Substitutions in a nanobody against a putative ferredoxin

The target is a putative ferredoxin from Nitrospina, possibly a single domain of the full protein.

Target sequence: MPKITVHDTETGEQKVFKVGYGGNLRKAAQHHDISLYRGLHEYTNCHGMGSCGTCLVEIEPMEHVNDHGLIEKLHKINGNRKLACRTKVYGDISIKTKLVE

Starting nanobody: QVQLVETGGGSVQAGDSLTLSCAASERIESFNTIGWYRQVPGKEREPVAALNIRNGGVNYADSVEGRFTISRDNAKNTMYLRMSSLKPEDTAVYYCAAEYEGYDGTLTEYWGQGTQVTVSS

The two are predicted to dock like this:
């Protein structure tokens, strides 16, 4: 099972959890009670629909996740950044969360 | 091989509405995401709208939000872009797009041939 190392940029805390192969990053974080949303976005986000962009994460390495899709391209998200709600995990990754204030 | 065919383009006046259609050779339900892009000559193709098939979520470019609506009719294997309050800046070739997501995380994108929309002031 891929191991996810989470660096929370709001609190500075580090947490680790595991996800099933090809598992959705946002759903897995929620299952382990790890918030991806800073402040009020915890209450005003799109709940995984991809429309708000507030689940933005930085990922290393990008080879262990799926490609950028149409929704991410529409939000101009590229490089080592993805939307957690659009991210499937296929290997161990480190992520930085809470990038959207 | 997936084929996408756009129809409904044309010339209209500023303030008019126009609905584009995109017929797919496969069921709409089989895609991960469907969307619309547009291209002005000499510029890069830009995304306009996307619809997440799995959860129904919609996303729009800032320049069209509140004016454009993406939708689909699964029974007809067709996706739509309803464009209202059209502006000369909306003049472009419009492309429908669909993506499959493989089990290994790769995305395969399919594109239509495009349909011209021209908005006169």
């Amino acid at each position: 099972m891929p191991k996810i190392t989470v660096h929370d940029t709001e609190t500075g805390e580090q947490k680790v959890f595991k996800v099933g192969y090809g598992g959705n990053l946002r759903k897995a974080a929620q299952h382990h009670d790890i918030s991806l949303y800073r402040g009020l976005h915890e209450y005003t986000n799109c709940h995984g629909m991809g429309s708000c962009g507030t689940c933005l994460v930085e990922i290393e390495p990008m080879e262990h996740v799926n490609d950028h899709g149409l929704i991410e391209k529409l939000h101009k998200i590229n490089g080592n950044r993805k939307l957690a709600c659009r991210t499937k995990v296929y290997g161990d990754i480190s992520i930085k969360t809470k990038l959207v204030e | 091989q997936v084929q996408l065919v756009e129809t409904g383009g044309g010339s209209v006046q500023a303030g008019d509405s126009l609905t584009l259609s995109c017929a797919a050779s496969e069921r709409i339900e089989s895609f991960n995401t469907i969307g619309w892009y547009r291209q002005v000559p000499g510029k890069e193709r830009e995304p306009v709208a996307a619809l997440n098939i799995r959860n129904g979520g919609v996303n729009y470019a800032d320049s069209v939000e509140g004016r454009f609506t993406i939708s689909r009719d699964n029974a007809k294997n067709t996706m739509y872009l309803r464009m209202s309050s059209l502006k000369p800046e909306d003049t472009a070739v419009y492309y429908c797009a669909a993506e499959y997501e493989g089990y290994d995380g790769t995305l395969t994108e399919y594109w239509g041939q495009g349909t011209q929309v021209t908005v006169s002031s």

The site centres on a helical stretch of the target bearing L70, I71, K73, L74 and H75, flanked by loops that include G48 to S51, N66 to G69, and R86 to Y90. Numbering runs sequentially along each chain, without an antibody scheme. All structures and binding outcomes here are computed, and none has been tested by experiment. Each design makes one substitution in the reference, the best nanobody so far, beginning with the starting sequence.

1. Predicted binding by the T33Y variant trails that of the reference. In CDR1, T33 rests against the target's L70 and I71. The tyrosine variant cannot be placed reliably, but its ring may be too large for this spot.

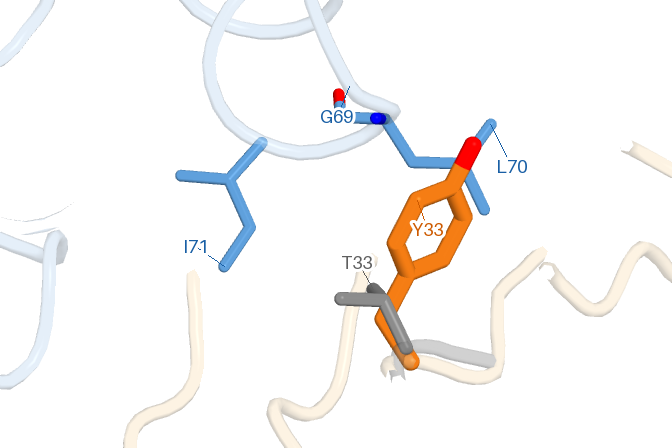
T33Y overlaid on the reference pose near target G69, L70 and I71, with the old side chain gray, the new one orange and target residues blue. These views use one predicted model apiece and draw its polar contacts as dashes; the text goes by what most predictions agree on, which may be fewer bonds.

2. For the L107D variant, the predicted strength of binding shrinks. L107 in CDR3 lies against the target's D67 and hydrogen-bonds to it through its backbone. The variant's pose is uncertain, though placing one carboxylate beside another plausibly causes repulsion.

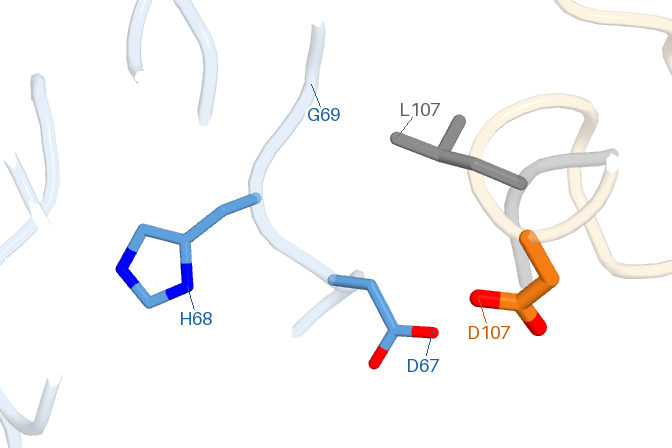
L107D beside target D67, H68 and G69.

3. The N55L variant, modelled with the target, is seemingly no different as a binder. N55 in CDR2 touches target M49 and hydrogen-bonds to the backbone of G48. A leucine side chain cannot make that bond, which suggests it is dispensable, although no dependable pose shows what replaces it. The reference keeps N55.

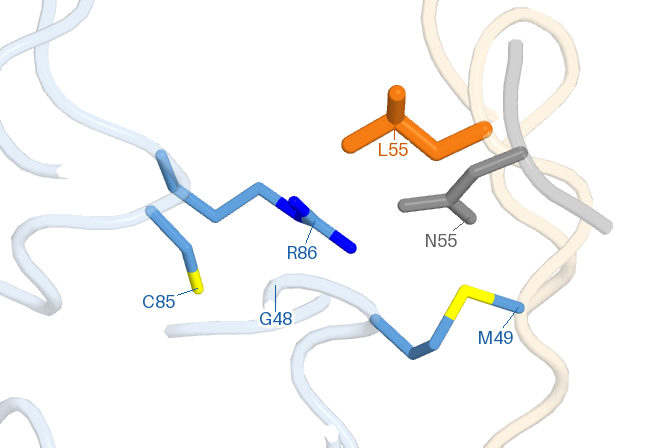
N55L with target G48, M49, C85 and R86.

4. T33V seems not to matter for predicted binding and is not adopted. Valine has nearly the shape of threonine and might sit similarly against target L70 and I71. Its placement is unresolved, but the contrast with tyrosine suggests that size matters more than the hydroxyl.

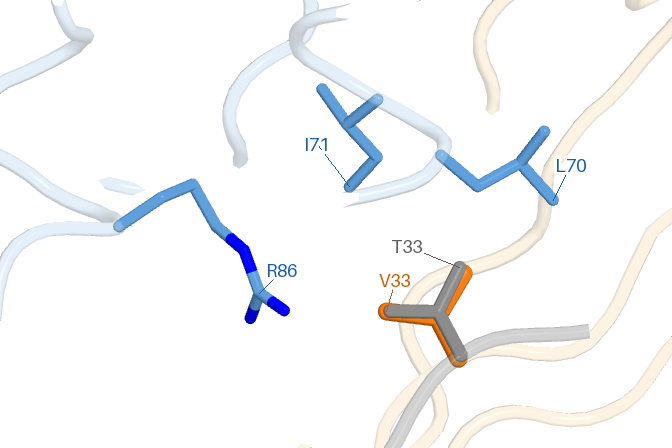
T33V near target L70, I71 and R86.

5. Computed binding by the G35N variant falls short of the reference. G35 in CDR1 only grazes target L70. The variant yields no trustworthy pose; an added polar side chain may crowd the space that this leucine occupies.

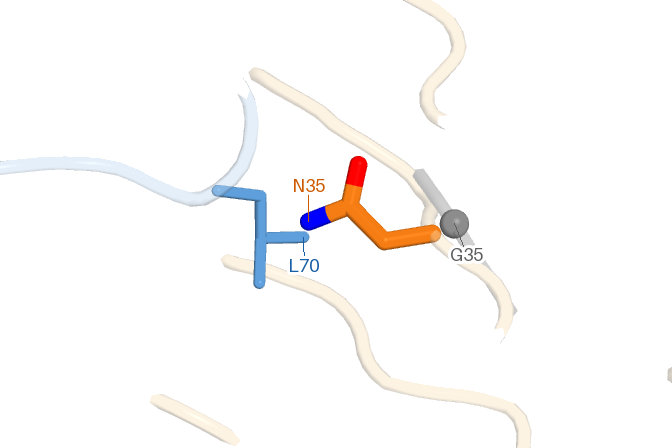
G35N superimposed on the reference pose beside target L70.

6. With T33K, the expected strength of binding drops. A long, charged side chain replaces the threonine that meets target L70 and I71. Its contacts are uncertain, but the results at this position together suggest a need for something compact.

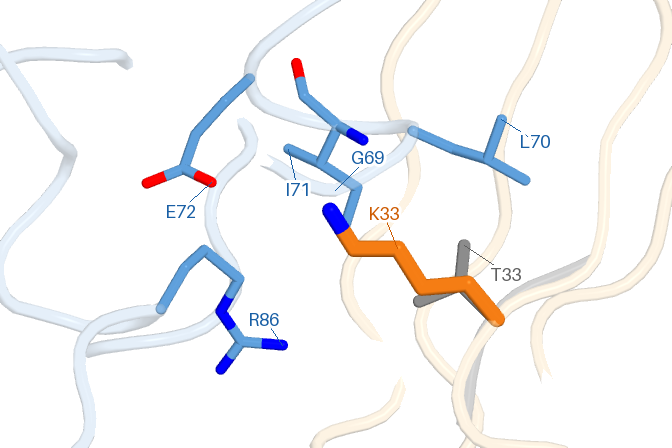
T33K overlaid on the reference pose near target G69 to E72 and R86.

7. The G105I variant is seemingly a weaker binder in the model. G105 in CDR3 uses its backbone to hydrogen-bond with target Y90 and the backbone of D67. The variant has no reliable placement, but a branched side chain could disturb such a close approach.

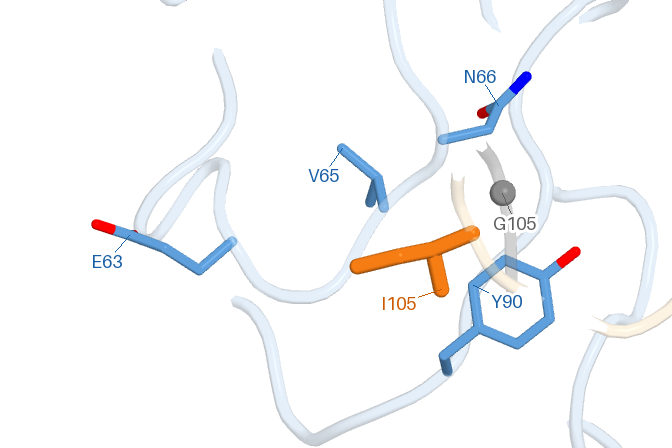
G105I among target E63, V65, N66 and Y90.

8. E101Q appears to leave predicted binding unchanged. E101 in CDR3 forms a salt bridge with target K88 and a hydrogen bond with N66. Glutamine lies against both residues but makes neither bond, so these polar interactions apparently contribute little overall. The reference stays as it is.

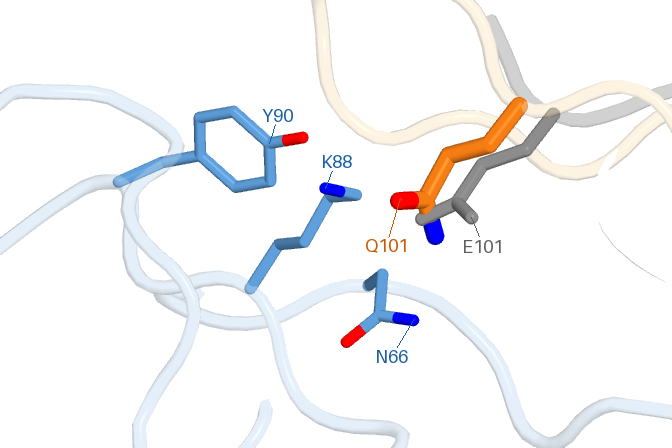
E101Q with target N66, K88 and Y90.

9. Predicted binding by the N52Y variant lags behind the reference. N52 in CDR2 just brushes target M49, I71 and R86. Tyrosine leaves the pose in doubt, and may need more room than these neighbours allow.

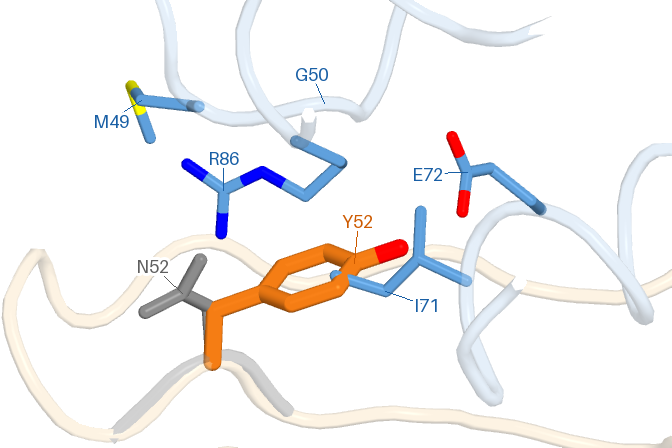
N52Y laid over the reference pose near target M49, G50, I71, E72 and R86.

10. For G105W, the computed strength of binding declines. The largest side chain now occupies the point where the nanobody's backbone meets target D67 and Y90. No firm pose emerges, but as with isoleucine, the loop may fit poorly once it loses glycine.

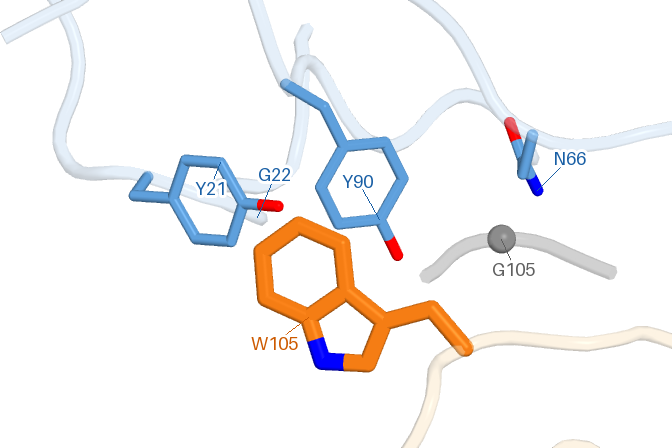
G105W overlaid on the reference pose near target Y21, G22, N66 and Y90.

11. The N32D variant, modelled in complex, is seemingly a stronger binder and becomes the reference. Neither asparagine nor aspartate at this CDR1 position makes a lasting contact with the target. The neighbouring T33 gains a hydrogen bond to target R86, so the effect may be indirect, through loop shape or charge; the contacts do not settle it.

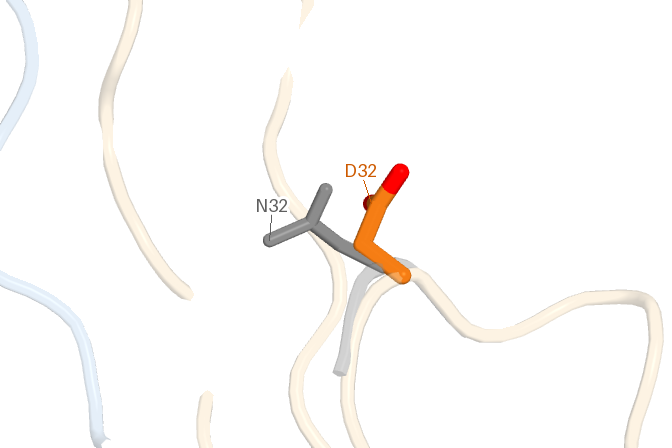
N32D, with no target residue close enough to draw.

12. A50I seems to hurt predicted binding severely. In the reference, A50 of CDR2 sits against target L70. Isoleucine is also hydrophobic, but its bulk probably overfills a snug fit; the variant's own pose is unresolved.

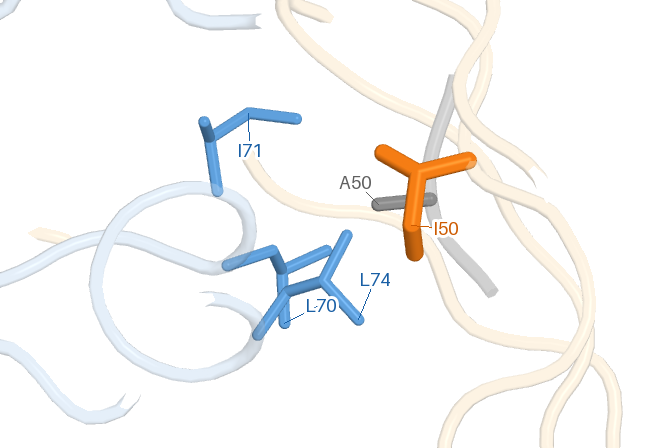
A50I facing target L70, I71 and L74.

13. Expected binding by the A50T variant falls far below that of the reference. Threonine is smaller than isoleucine, yet also branches close to the backbone. Again there is no dependable pose, but both results suggest that target L70 leaves room for little more than alanine's methyl group.

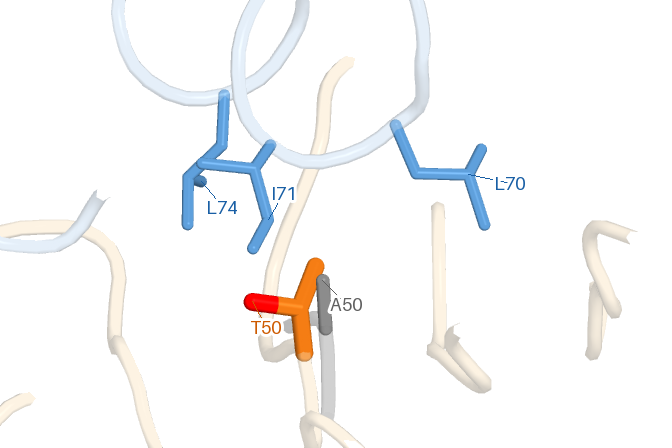
A50T facing target L70, I71 and L74.

14. For the D104R variant, the predicted strength of binding grows, and R104 joins D32 in the reference. D104 in CDR3 hardly reaches target Y90. Arginine lies against that tyrosine and hydrogen-bonds to its backbone and to target Y21. Its length and hydrogen-bond donors likely let it use partners that aspartate cannot.

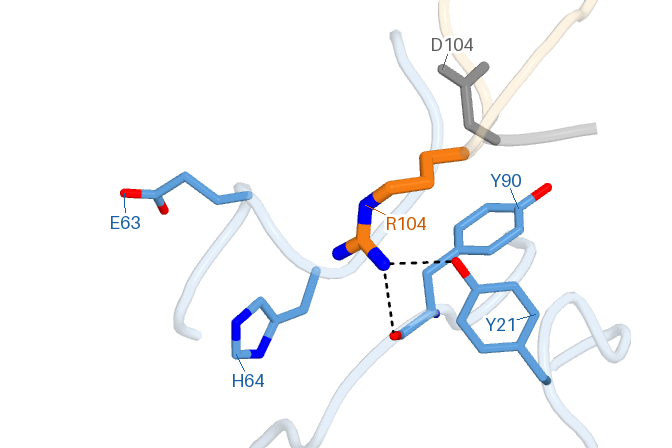
D104R with target Y21, E63, H64 and Y90.

15. The G105V variant is seemingly a much weaker binder when modelled. Its contacts cannot be assigned with confidence. Even a modest side chain may upset the backbone bonds to target D67 and Y90, perhaps because glycine adopts conformations that other residues resist.

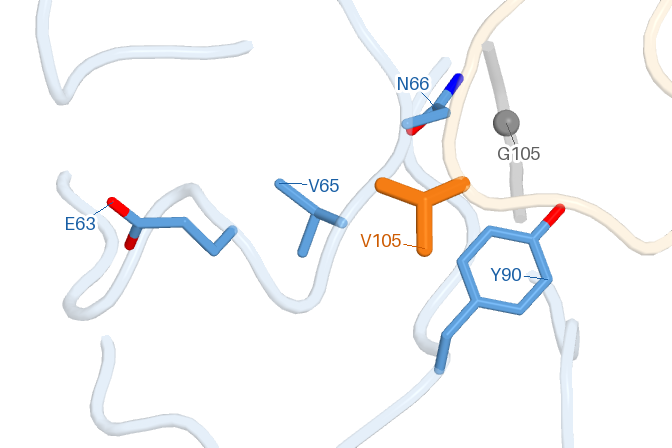
G105V among target E63, V65, N66 and Y90.

16. E99K appears to damage computed binding badly. E99 in CDR3 nestles against target G69 and L70 and hydrogen-bonds to the L70 backbone. The lysine variant's placement is unknown. An acid suits the exposed backbone NH groups at the start of a helix, whereas lysine cannot accept their hydrogen bonds and may also repel target K73.

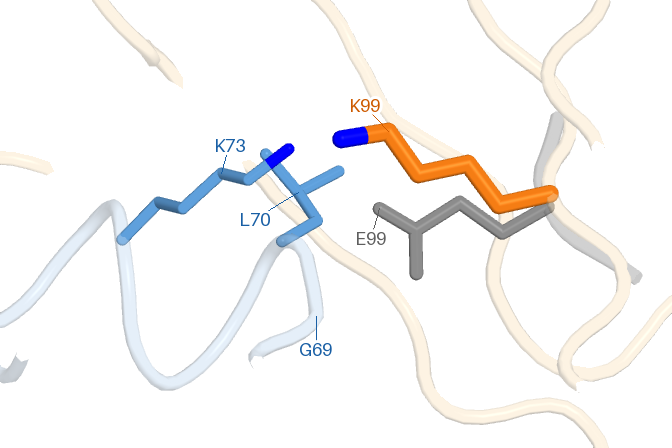
E99K superimposed on the reference pose near target G69, L70 and K73.

17. Predicted binding by the N52D variant surpasses that of the reference, and D52 is carried forward. Asparagine only skims target I71 and R86, while aspartate forms a salt bridge with R86. Unlike tyrosine, it adds a complementary charge without extra bulk, which probably explains the gain.

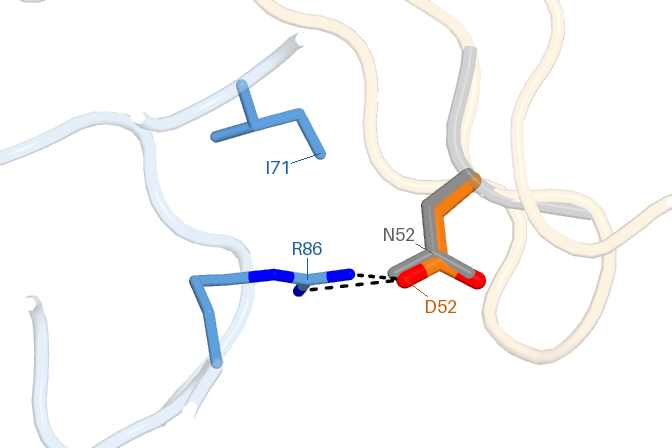
N52D beside target I71 and R86.

18. With E101W, the expected strength of binding rises, and this design becomes the reference. Tryptophan gives up the salt bridge to target K88 and the hydrogen bond to N66, but still rests on N66 and now hydrogen-bonds to the D67 backbone. The nanobody's R104 also stops packing against Y90. Since glutamine shows that the charge is expendable, the broad ring and its new bond plausibly supply the benefit.

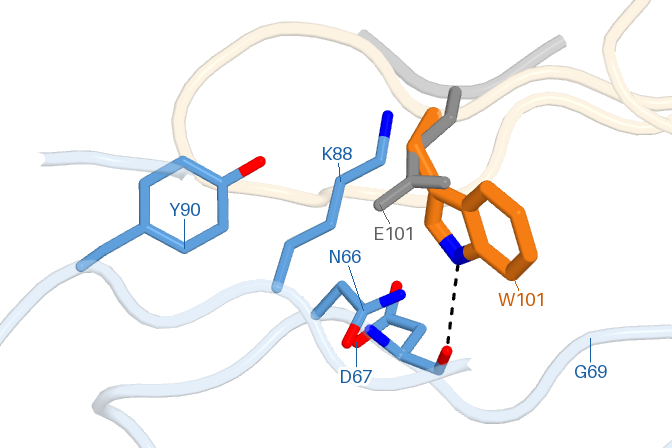
E101W with target N66, D67, G69, K88 and Y90.

19. The G105N variant, modelled with the target, is seemingly a far weaker binder. Asparagine keeps the backbone bond to target D67 and loses the one to Y90. It adds hydrogen bonds to the backbones of E63 and V65 and lies against V65, N66 and Y90, while the nanobody's N59 gains packing on L74 and H75. These additions do not explain the decline; as with the other replacements here, losing glycine may strain the loop.

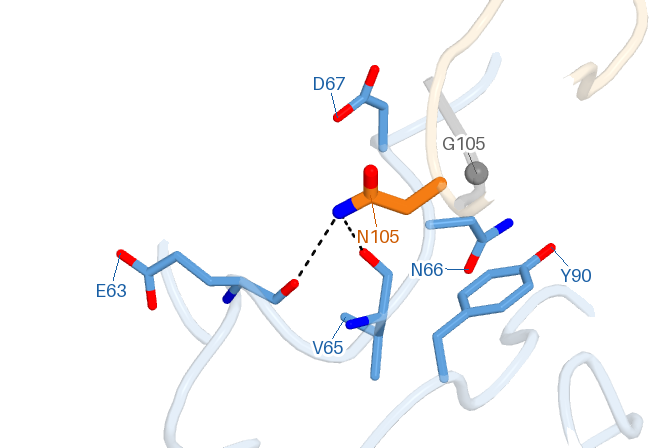
G105N among target E63, V65, N66, D67 and Y90.

The best design overall is design 18, carrying N32D + N52D + E101W + D104R. It is predicted to bind far better than the starting nanobody, and its interface is modelled with confidence.

Final nanobody: QVQLVETGGGSVQAGDSLTLSCAASERIESFDTIGWYRQVPGKEREPVAALDIRNGGVNYADSVEGRFTISRDNAKNTMYLRMSSLKPEDTAVYYCAAEYWGYRGTLTEYWGQGTQVTVSS

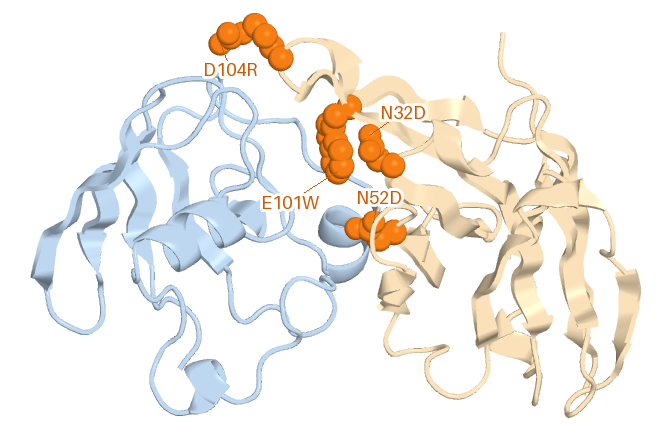
The whole final complex, with the target pale blue, the nanobody pale orange and the substituted side chains as orange spheres.

The predictions favor a close fit around the target's L70 and I71: threonine or valine at nanobody position 33, glycine at 35, alanine at 50, and glutamate at 99 to meet the L70 backbone. The nanobody's Y37, P47, N59 and E109 also engage this helix, though their importance is untested. Along the target's loops, the predictions favor glycine at 105 for backbone bonding to D67 and Y90, leucine at 107, and tryptophan at 101 against N66 and D67. They also favor aspartate at 52 to pair with target R86, arginine at 104 to reach Y21, and aspartate at 32 for less clear reasons. Position 55 appears to tolerate asparagine or leucine.

The changes to avoid, by these predictions, are added bulk at nanobody positions 33, 35, 50 and 52, a positive charge at 99, an acid at 107, and replacing G105, even with a residue that makes more contacts.